# Designing a minibinder against a Bacillaceae SprT domain-containing protein

Target, an SprT domain-containing protein from Bacillaceae: MLTRAEWGDIKFKLEMVAIKFLKENYDMRLGIPIVLNGRIKRTFGRFIHAPHNAKNRVSHRIEMSKNYIEHQTWENVISTLKHELIHYALYELGKPYRDGEELFESELAKHGSHSSGTLIFKGELNVYKCKGGCGVEYRRVRKYPNNAERYTCGLCGSGIYYDGKVSV

Starting minibinder: MLKVKKKKINIDIDKAKNFDDIAKLLKELVNQFDEILDDIEEQLLANGITDDEIIDEYFDDSIVEYKEIRAKLLEKYYDLIEKNQ

The two are predicted to dock like this:
Amino acid sequence: MLTRAEWGDIKFKLEMVAIKFLKENYDMRLGIPIVLNGRIKRTFGRFIHAPHNAKNRVSHRIEMSKNYIEHQTWENVISTLKHELIHYALYELGKPYRDGEELFESELAKHGSHSSGTLIFKGELNVYKCKGGCGVEYRRVRKYPNNAERYTCGLCGSGIYYDGKVSV
Amino acid sequence: MLKVKKKKINIDIDKAKNFDDIAKLLKELVNQFDEILDDIEEQLLANGITDDEIIDEYFDDSIVEYKEIRAKLLEKYYDLIEKNQ
Repeated sequence: MLTRAEWGDIKFKLEMVAIKFLKENYDMRLGIPIVLNGRIKRTFGRFIHAPHNAKNRVSHRIEMSKNYIEHQTWENVISTLKHELIHYALYELGKPYRDGEELFESELAKHGSHSSGTLIFKGELNVYKCKGGCGVEYRRVRKYPNNAERYTCGLCGSGIYYDGKVSV
Repeated sequence: MLKVKKKKINIDIDKAKNFDDIAKLLKELVNQFDEILDDIEEQLLANGITDDEIIDEYFDDSIVEYKEIRAKLLEKYYDLIEKNQ
């Protein structure tokens, strides 16, 4: 198993790859952290975005599975990272950013990244949408407290509203 | 509502004078952050809390702290890149 120092080296290398990728392809800074997570069992990486919480400052982030990194080639790890970076970049640009959407799939193909690495959850998710019409939605197993009244869209700052459940 | 003890990140950003310093501080930041998350998770598991969404909510403050320190280090990184252009 890798040591904490080795994980630090990997994290730094991932940060530098991400910074270069975003600058070269989207003229964008890496404004969110990359977090290495030993608890991820269902996917190799994920882009997390959440509405801002008036009580707590919620951060967007990219998470990468430590188990995946330990058992994959560096090339595959970078491919997974690019997948998540494209989610992030398109999200920040206010463009279609979800797996399966035409623009997202086109950007994946352009950069040699695979259409894999999605969160594999089966069941019902509660859907919240931005009231400002920016197209951002938030899917989660549990509803936000108090009908999400204290939450705002992380992209445009508008409130969010409950839009029912989706089966995945 | 379970309360957990949360360590704070201790990084001296003023030590970031060059690319090597920034790399070293980012590695130290990651090590401290990972230790903090492990400690929070250990406290939650010891109290029977195993739901990933609940556990992630307990991480929020530490993620914000991590993001703030990381942003300051990366701003110095970007400044050094601009000076070299």

All structures and binding effects here are computational predictions that have not been tested in the lab.

## 1. E68Q/L74A/E82A

E68Q/L74A/E82A, all in the binder's second helix, lowered predicted affinity. L74 had packed against target I19 and E82 had formed a salt bridge with target R29, while E68 had no stable partner. The variant could not be placed reliably, but alanine would plausibly forfeit both interactions. The starting sequence remained the working design.

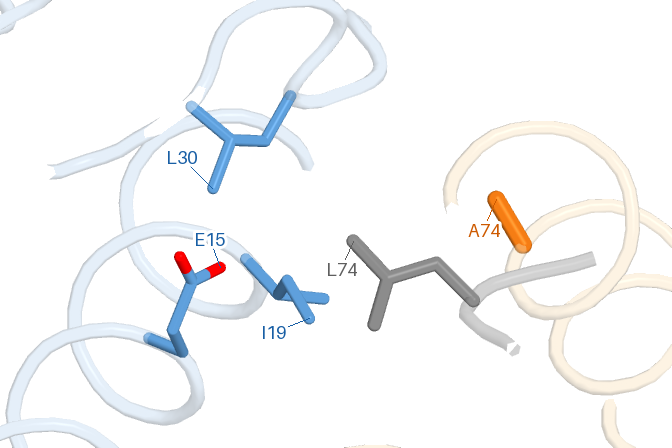
L74A near target E15, I19 and L30, with the old side chain gray, the new one orange and target residues blue. In every panel, a dashed line is a polar contact in that particular model; the text goes by what most predictions agree on, which may be fewer bonds.

## 2. K27N/F59L/D60N/E82R

K27N/F59L/D60N/E82R was a poorer predicted binder and was dropped. In the first helix, K27 had paired with target D9 and leaned on F12, which a short, neutral asparagine would struggle to reproduce. In the second, E82R replaced the partner of target R29 with a like charge, while F59 and D60 had only grazed the target. With no dependable model of the complex, these explanations are tentative.

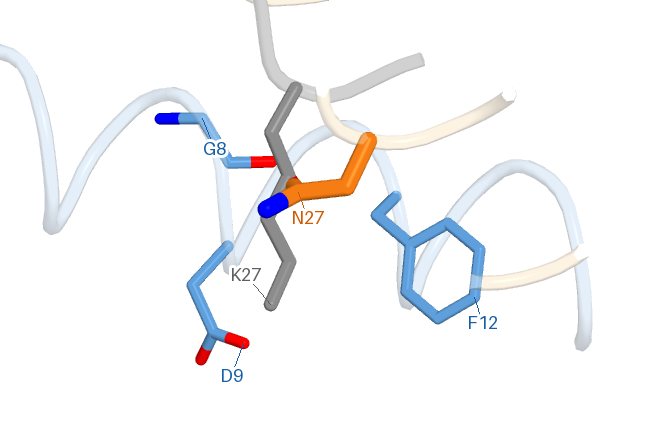
K27N with target G8, D9 and F12.

## 3. V30E/E35L/D51Q

V30E/E35L/D51Q left predicted binding about unchanged and was not kept. On the first helix, E30 retained valine's packing against target K11 and added a salt bridge, and L35 settled against target R4. However, loop mutation D51Q gave up a salt bridge to target R142, and binder D52 lost its own to R39. The changes may have canceled out.

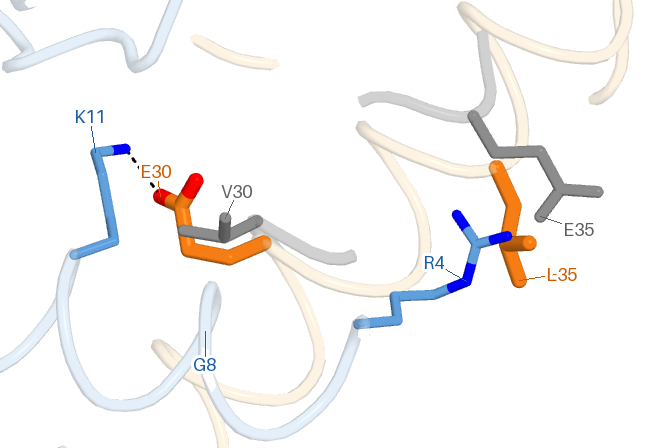
V30E and E35L beside target R4, G8 and K11.

## 4. K27N/V64A

K27N/V64A was expected to hurt binding and was discarded. No convincing docked arrangement emerged. Second-helix V64 had only brushed target R57, so losing K27's grip on target D9 and F12 seemed the likelier cause, although V64A was never tried alone.

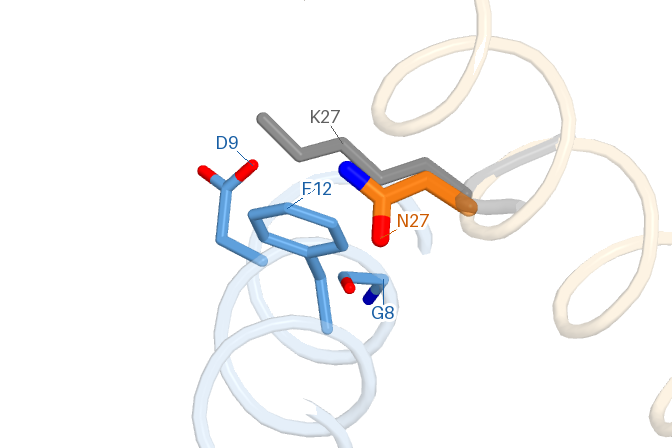
K27N near target G8, D9 and F12, with the variant laid onto the earlier pose.

## 5. I55R/L74V/Y77L/Y78I

Predicted binding fell with I55R/L74V/Y77L/Y78I, so the working design stood. In the second helix, L74, Y77 and Y78 had together covered target I19, with Y77 also reaching M16 and Y78 hydrogen-bonding to the L30 backbone. Smaller side chains probably covered this patch less well, and I55R put a positive charge where isoleucine had rested on target R39. The variant's own placement was uncertain.

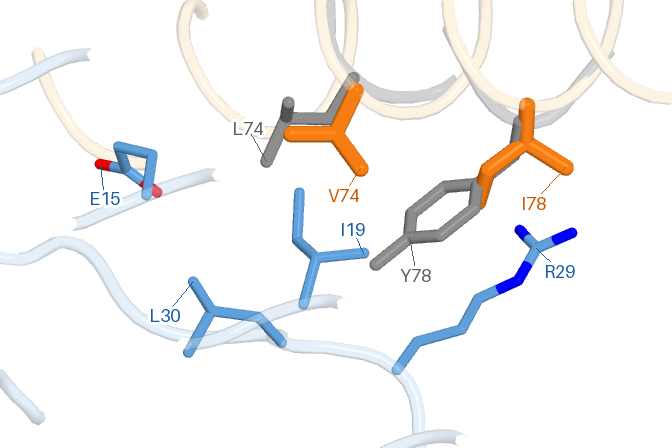
Y78I and L74V near target E15, I19, R29 and L30, with the variant laid onto the earlier pose.

## 6. A23E/R70E

A23E/R70E gave a predicted gain and became the working design. First-helix E23 packed on target F12, as alanine had. In the second helix, R70 had made a salt bridge to target E15 and a hydrogen bond to the I32 backbone. E70 paired with target K11 instead and kept contact with P33, but sat near the like-charged E15. This mixed exchange did not clearly explain the gain.

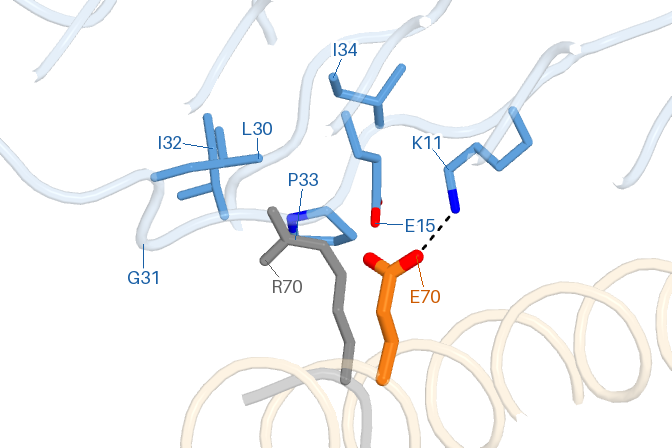
R70E among target K11, E15 and L30 through I34.

## 7. D38P/D52N

D38P/D52N reduced predicted affinity and was set aside. P38 lost aspartate's salt bridge to target R4, though binder E35 picked one up, and proline may also have strained the first helix. In the second helix, N52 made a hydrogen bond to target R39 where D52 had salt-bridged both R39 and K41. A neutral amide is probably a weaker match for that basic patch.

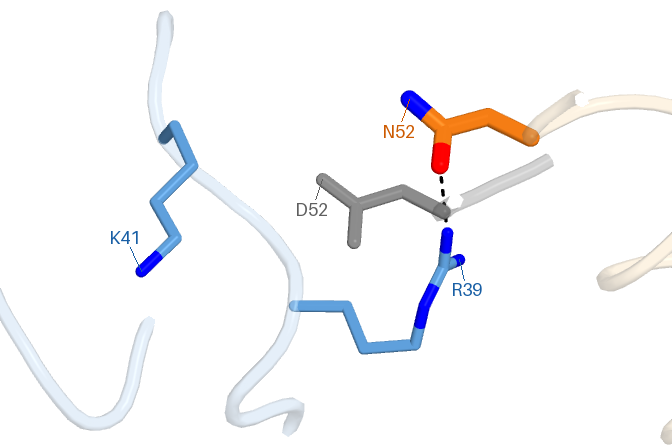
D52N with target R39 and K41.

## 8. L26I/K27Q/F33V/E82Q

L26I/K27Q/F33V/E82Q brought a large predicted loss and was not adopted. The amides removed the charges that had paired binder K27 with target D9 and binder E82 with target R29. L26 had packed on target F12, whereas F33 had no lasting contact, and β-branched replacements at both may have weakened the first helix. The complex was too uncertain to apportion blame.

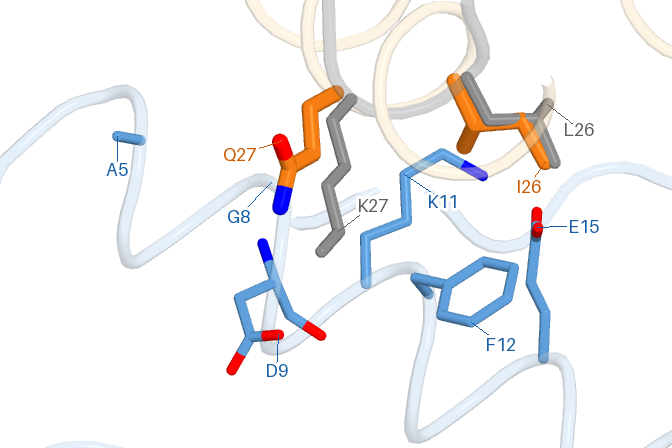
K27Q and L26I near target A5, G8, D9, K11, F12 and E15.

## 9. F59W/Y66F/E70H/K83E

F59W/Y66F/E70H/K83E improved predicted binding and was carried forward. The binder shifted on the target, and along its second helix W59 lay on target V35, where F59 had touched R39. F66 packed on target P33, giving up tyrosine's contacts with K11 and V35. H70 lost the K11 salt bridge but hydrogen-bonded to target E15 and packed on L30. Position 83 stayed out of the interface. Aromatic cover of nonpolar residues and relief of charge repulsion may both have contributed.

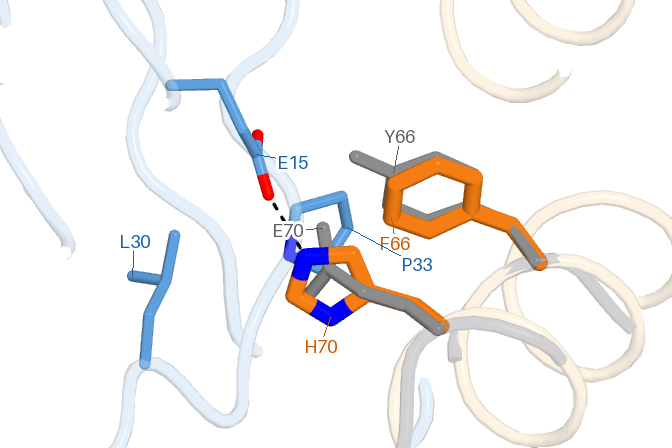
E70H and Y66F with target E15, L30 and P33, with the old binder laid onto the new pose.

## 10. D56S/H70R

D56S/H70R, both in the second helix, was a better predicted binder and became the working design. D56 had salt-bridged target R39 and R61 but lay close to the acidic E63. Serine kept a hydrogen bond to R61 without that repulsion. R70 turned histidine's hydrogen bond with target E15 into a salt bridge and bonded to the L30 and I32 backbone. Either mutation could account for the gain.

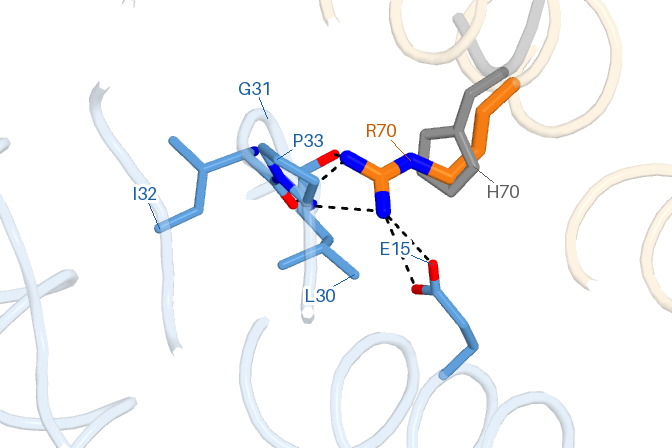
H70R with target E15 and L30 through P33.

## 11. D38E/R70H/E75D

Predicted affinity rose with D38E/R70H/E75D, which was kept. The longer E38 on the first helix reached target K66, and the shorter D75 on the second paired with target R29, turning marginal contacts into salt bridges. Binder D34 also gained one with K11. H70 gave up arginine's salt bridge and backbone bonds but still hydrogen-bonded to target E15. Both directions of this swap had now accompanied a predicted gain, so neither residue was shown to be superior.

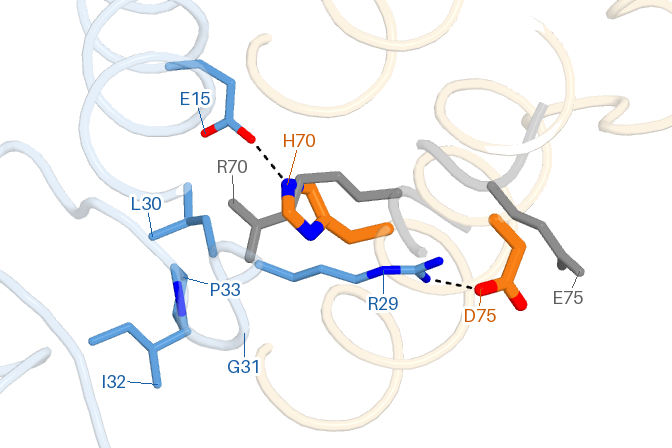
R70H and E75D beside target E15 and R29 through P33.

## 12. N31I/S56D/D75E

N31I/S56D/D75E sharply reduced predicted binding and was dropped. First-helix I31 touched target G8 just as asparagine had. D56 regained salt bridges to target R39 and R61, along with its proximity to E63, while E75 scarcely met R29. Binder D52 also lost its pairing with target R46. The result was consistent with S56 and D75 fitting better, without isolating either.

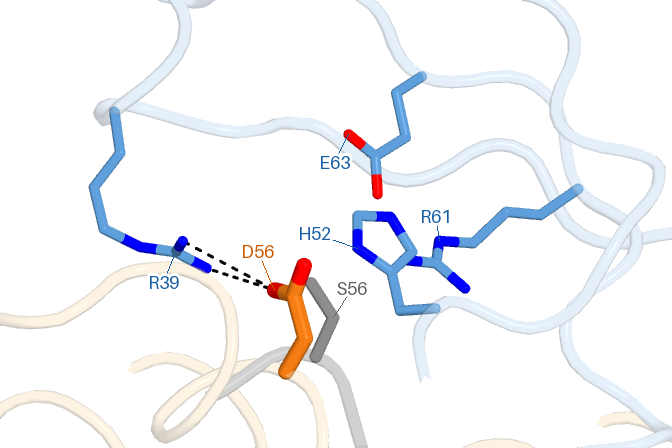
S56D with target R39, H52, R61 and E63.

## 13. F66M/A71K

F66M/A71K, in the second helix, was a much poorer predicted binder and was not retained. M66 still touched target P33, but the binder moved and its F33 lost contact with that proline. K71 found no steady partner where alanine had skimmed target R29. A flexible methionine may have seated less well than a flat ring, or lysine may have been unwelcome near R29.

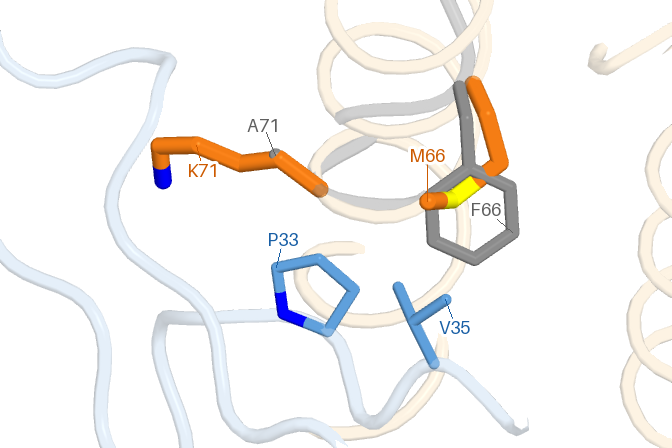
F66M and A71K with target P33 and V35, with the old binder laid onto the new pose.

## 14. D34N/E38M/K67H

D34N/E38M/K67H was expected to hurt binding badly, and the working design stayed. The first-helix mutations removed the acids paired with target K11 and K66, and the third replaced a second-helix lysine that had packed on target P33. Lost charge pairing was a plausible cause, but no trustworthy bound structure was available to check.

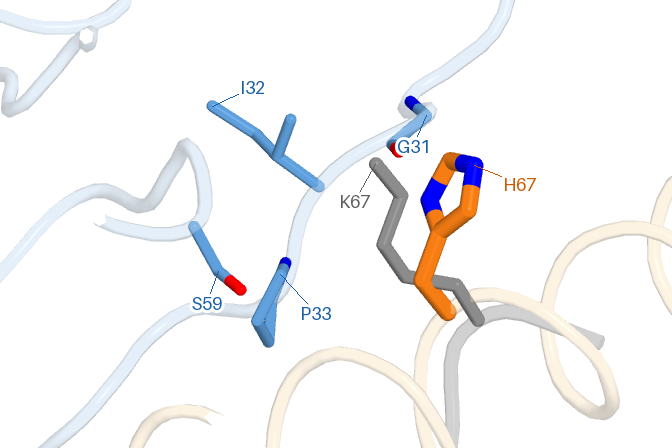
K67H near target G31, I32, P33 and S59.

## 15. L37E/F66K

Predicted affinity dropped steeply with L37E/F66K, which was discarded. First-helix L37 had rested on target V35, and second-helix F66 on P33. The variant's binding mode was unresolved, but charged groups would probably be costly to bury against this nonpolar surface.

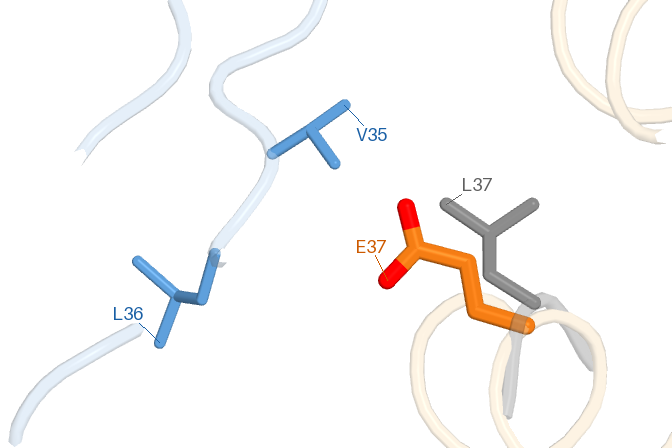
L37E near target V35 and L36, with the variant laid onto the earlier pose.

## 16. D34G/E35D/D39E

D34G/E35D/D39E, all in the first helix, produced a predicted gain and was kept. G34 gave up aspartate's salt bridge to target K11, D35 preserved the one to R4, and position 39 still had no stable contact. Elsewhere, binder K27, V30 and L45 gained packing on target D9, F12 and R39, respectively. Removing a side chain may have let the helix settle closer, though the mutated residues' own contacts did not explain the improvement.

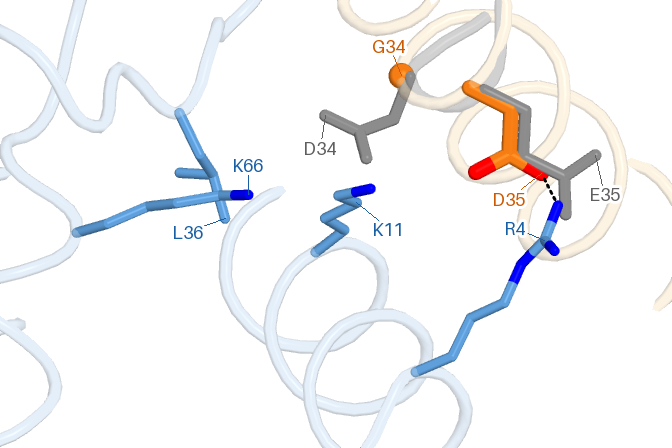
D34G and E35D near target R4, K11, L36 and K66.

## What the predictions favor

Variant 16 was the best design overall, with a confidently modeled interface and far better predicted binding than the start.

Final sequence: MLKVKKKKINIDIDKAKNFDDIEKLLKELVNQFGDILEEIEEQLLANGITDDEIISEYWDDSIVEFKEIHAKLLDKYYDLIEENQ

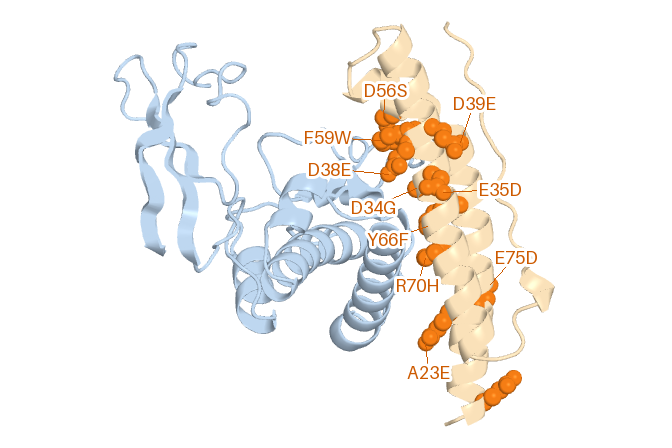
The final complex, with the target pale blue, the binder pale orange and side chains that differ from the start shown as orange spheres.

Since mutations always came in groups, these preferences are inferences. The predictions favor nonpolar cover of target P33 and V35 by binder F33, L37, W59, I63 and F66, and bulky residues at 74 and 78 over the target's I19 to R29 region. Target F12 is covered by binder E23, K27 and V30. The lysine also pairs with target D9, and every variant replacing it had lower predicted affinity.

Around that core, the models favor acids at binder 35, 38, 41, 52 and 75, facing target R4, K66, R39, R46 and R29, respectively, with glutamate's reach suiting 38 and aspartate's suiting 75. A small neutral hydrogen-bonder fits 56, by target R61 and E63, and histidine or arginine at 70 can engage target E15.

The predictions argue against charges on the P33/V35 patch, smaller residues over I19, proline within the first helix and neutralizing several paired charges at once. Not every salt bridge needs preserving, though, since those from binder 34 and 56 were lost in variants with improved predicted binding.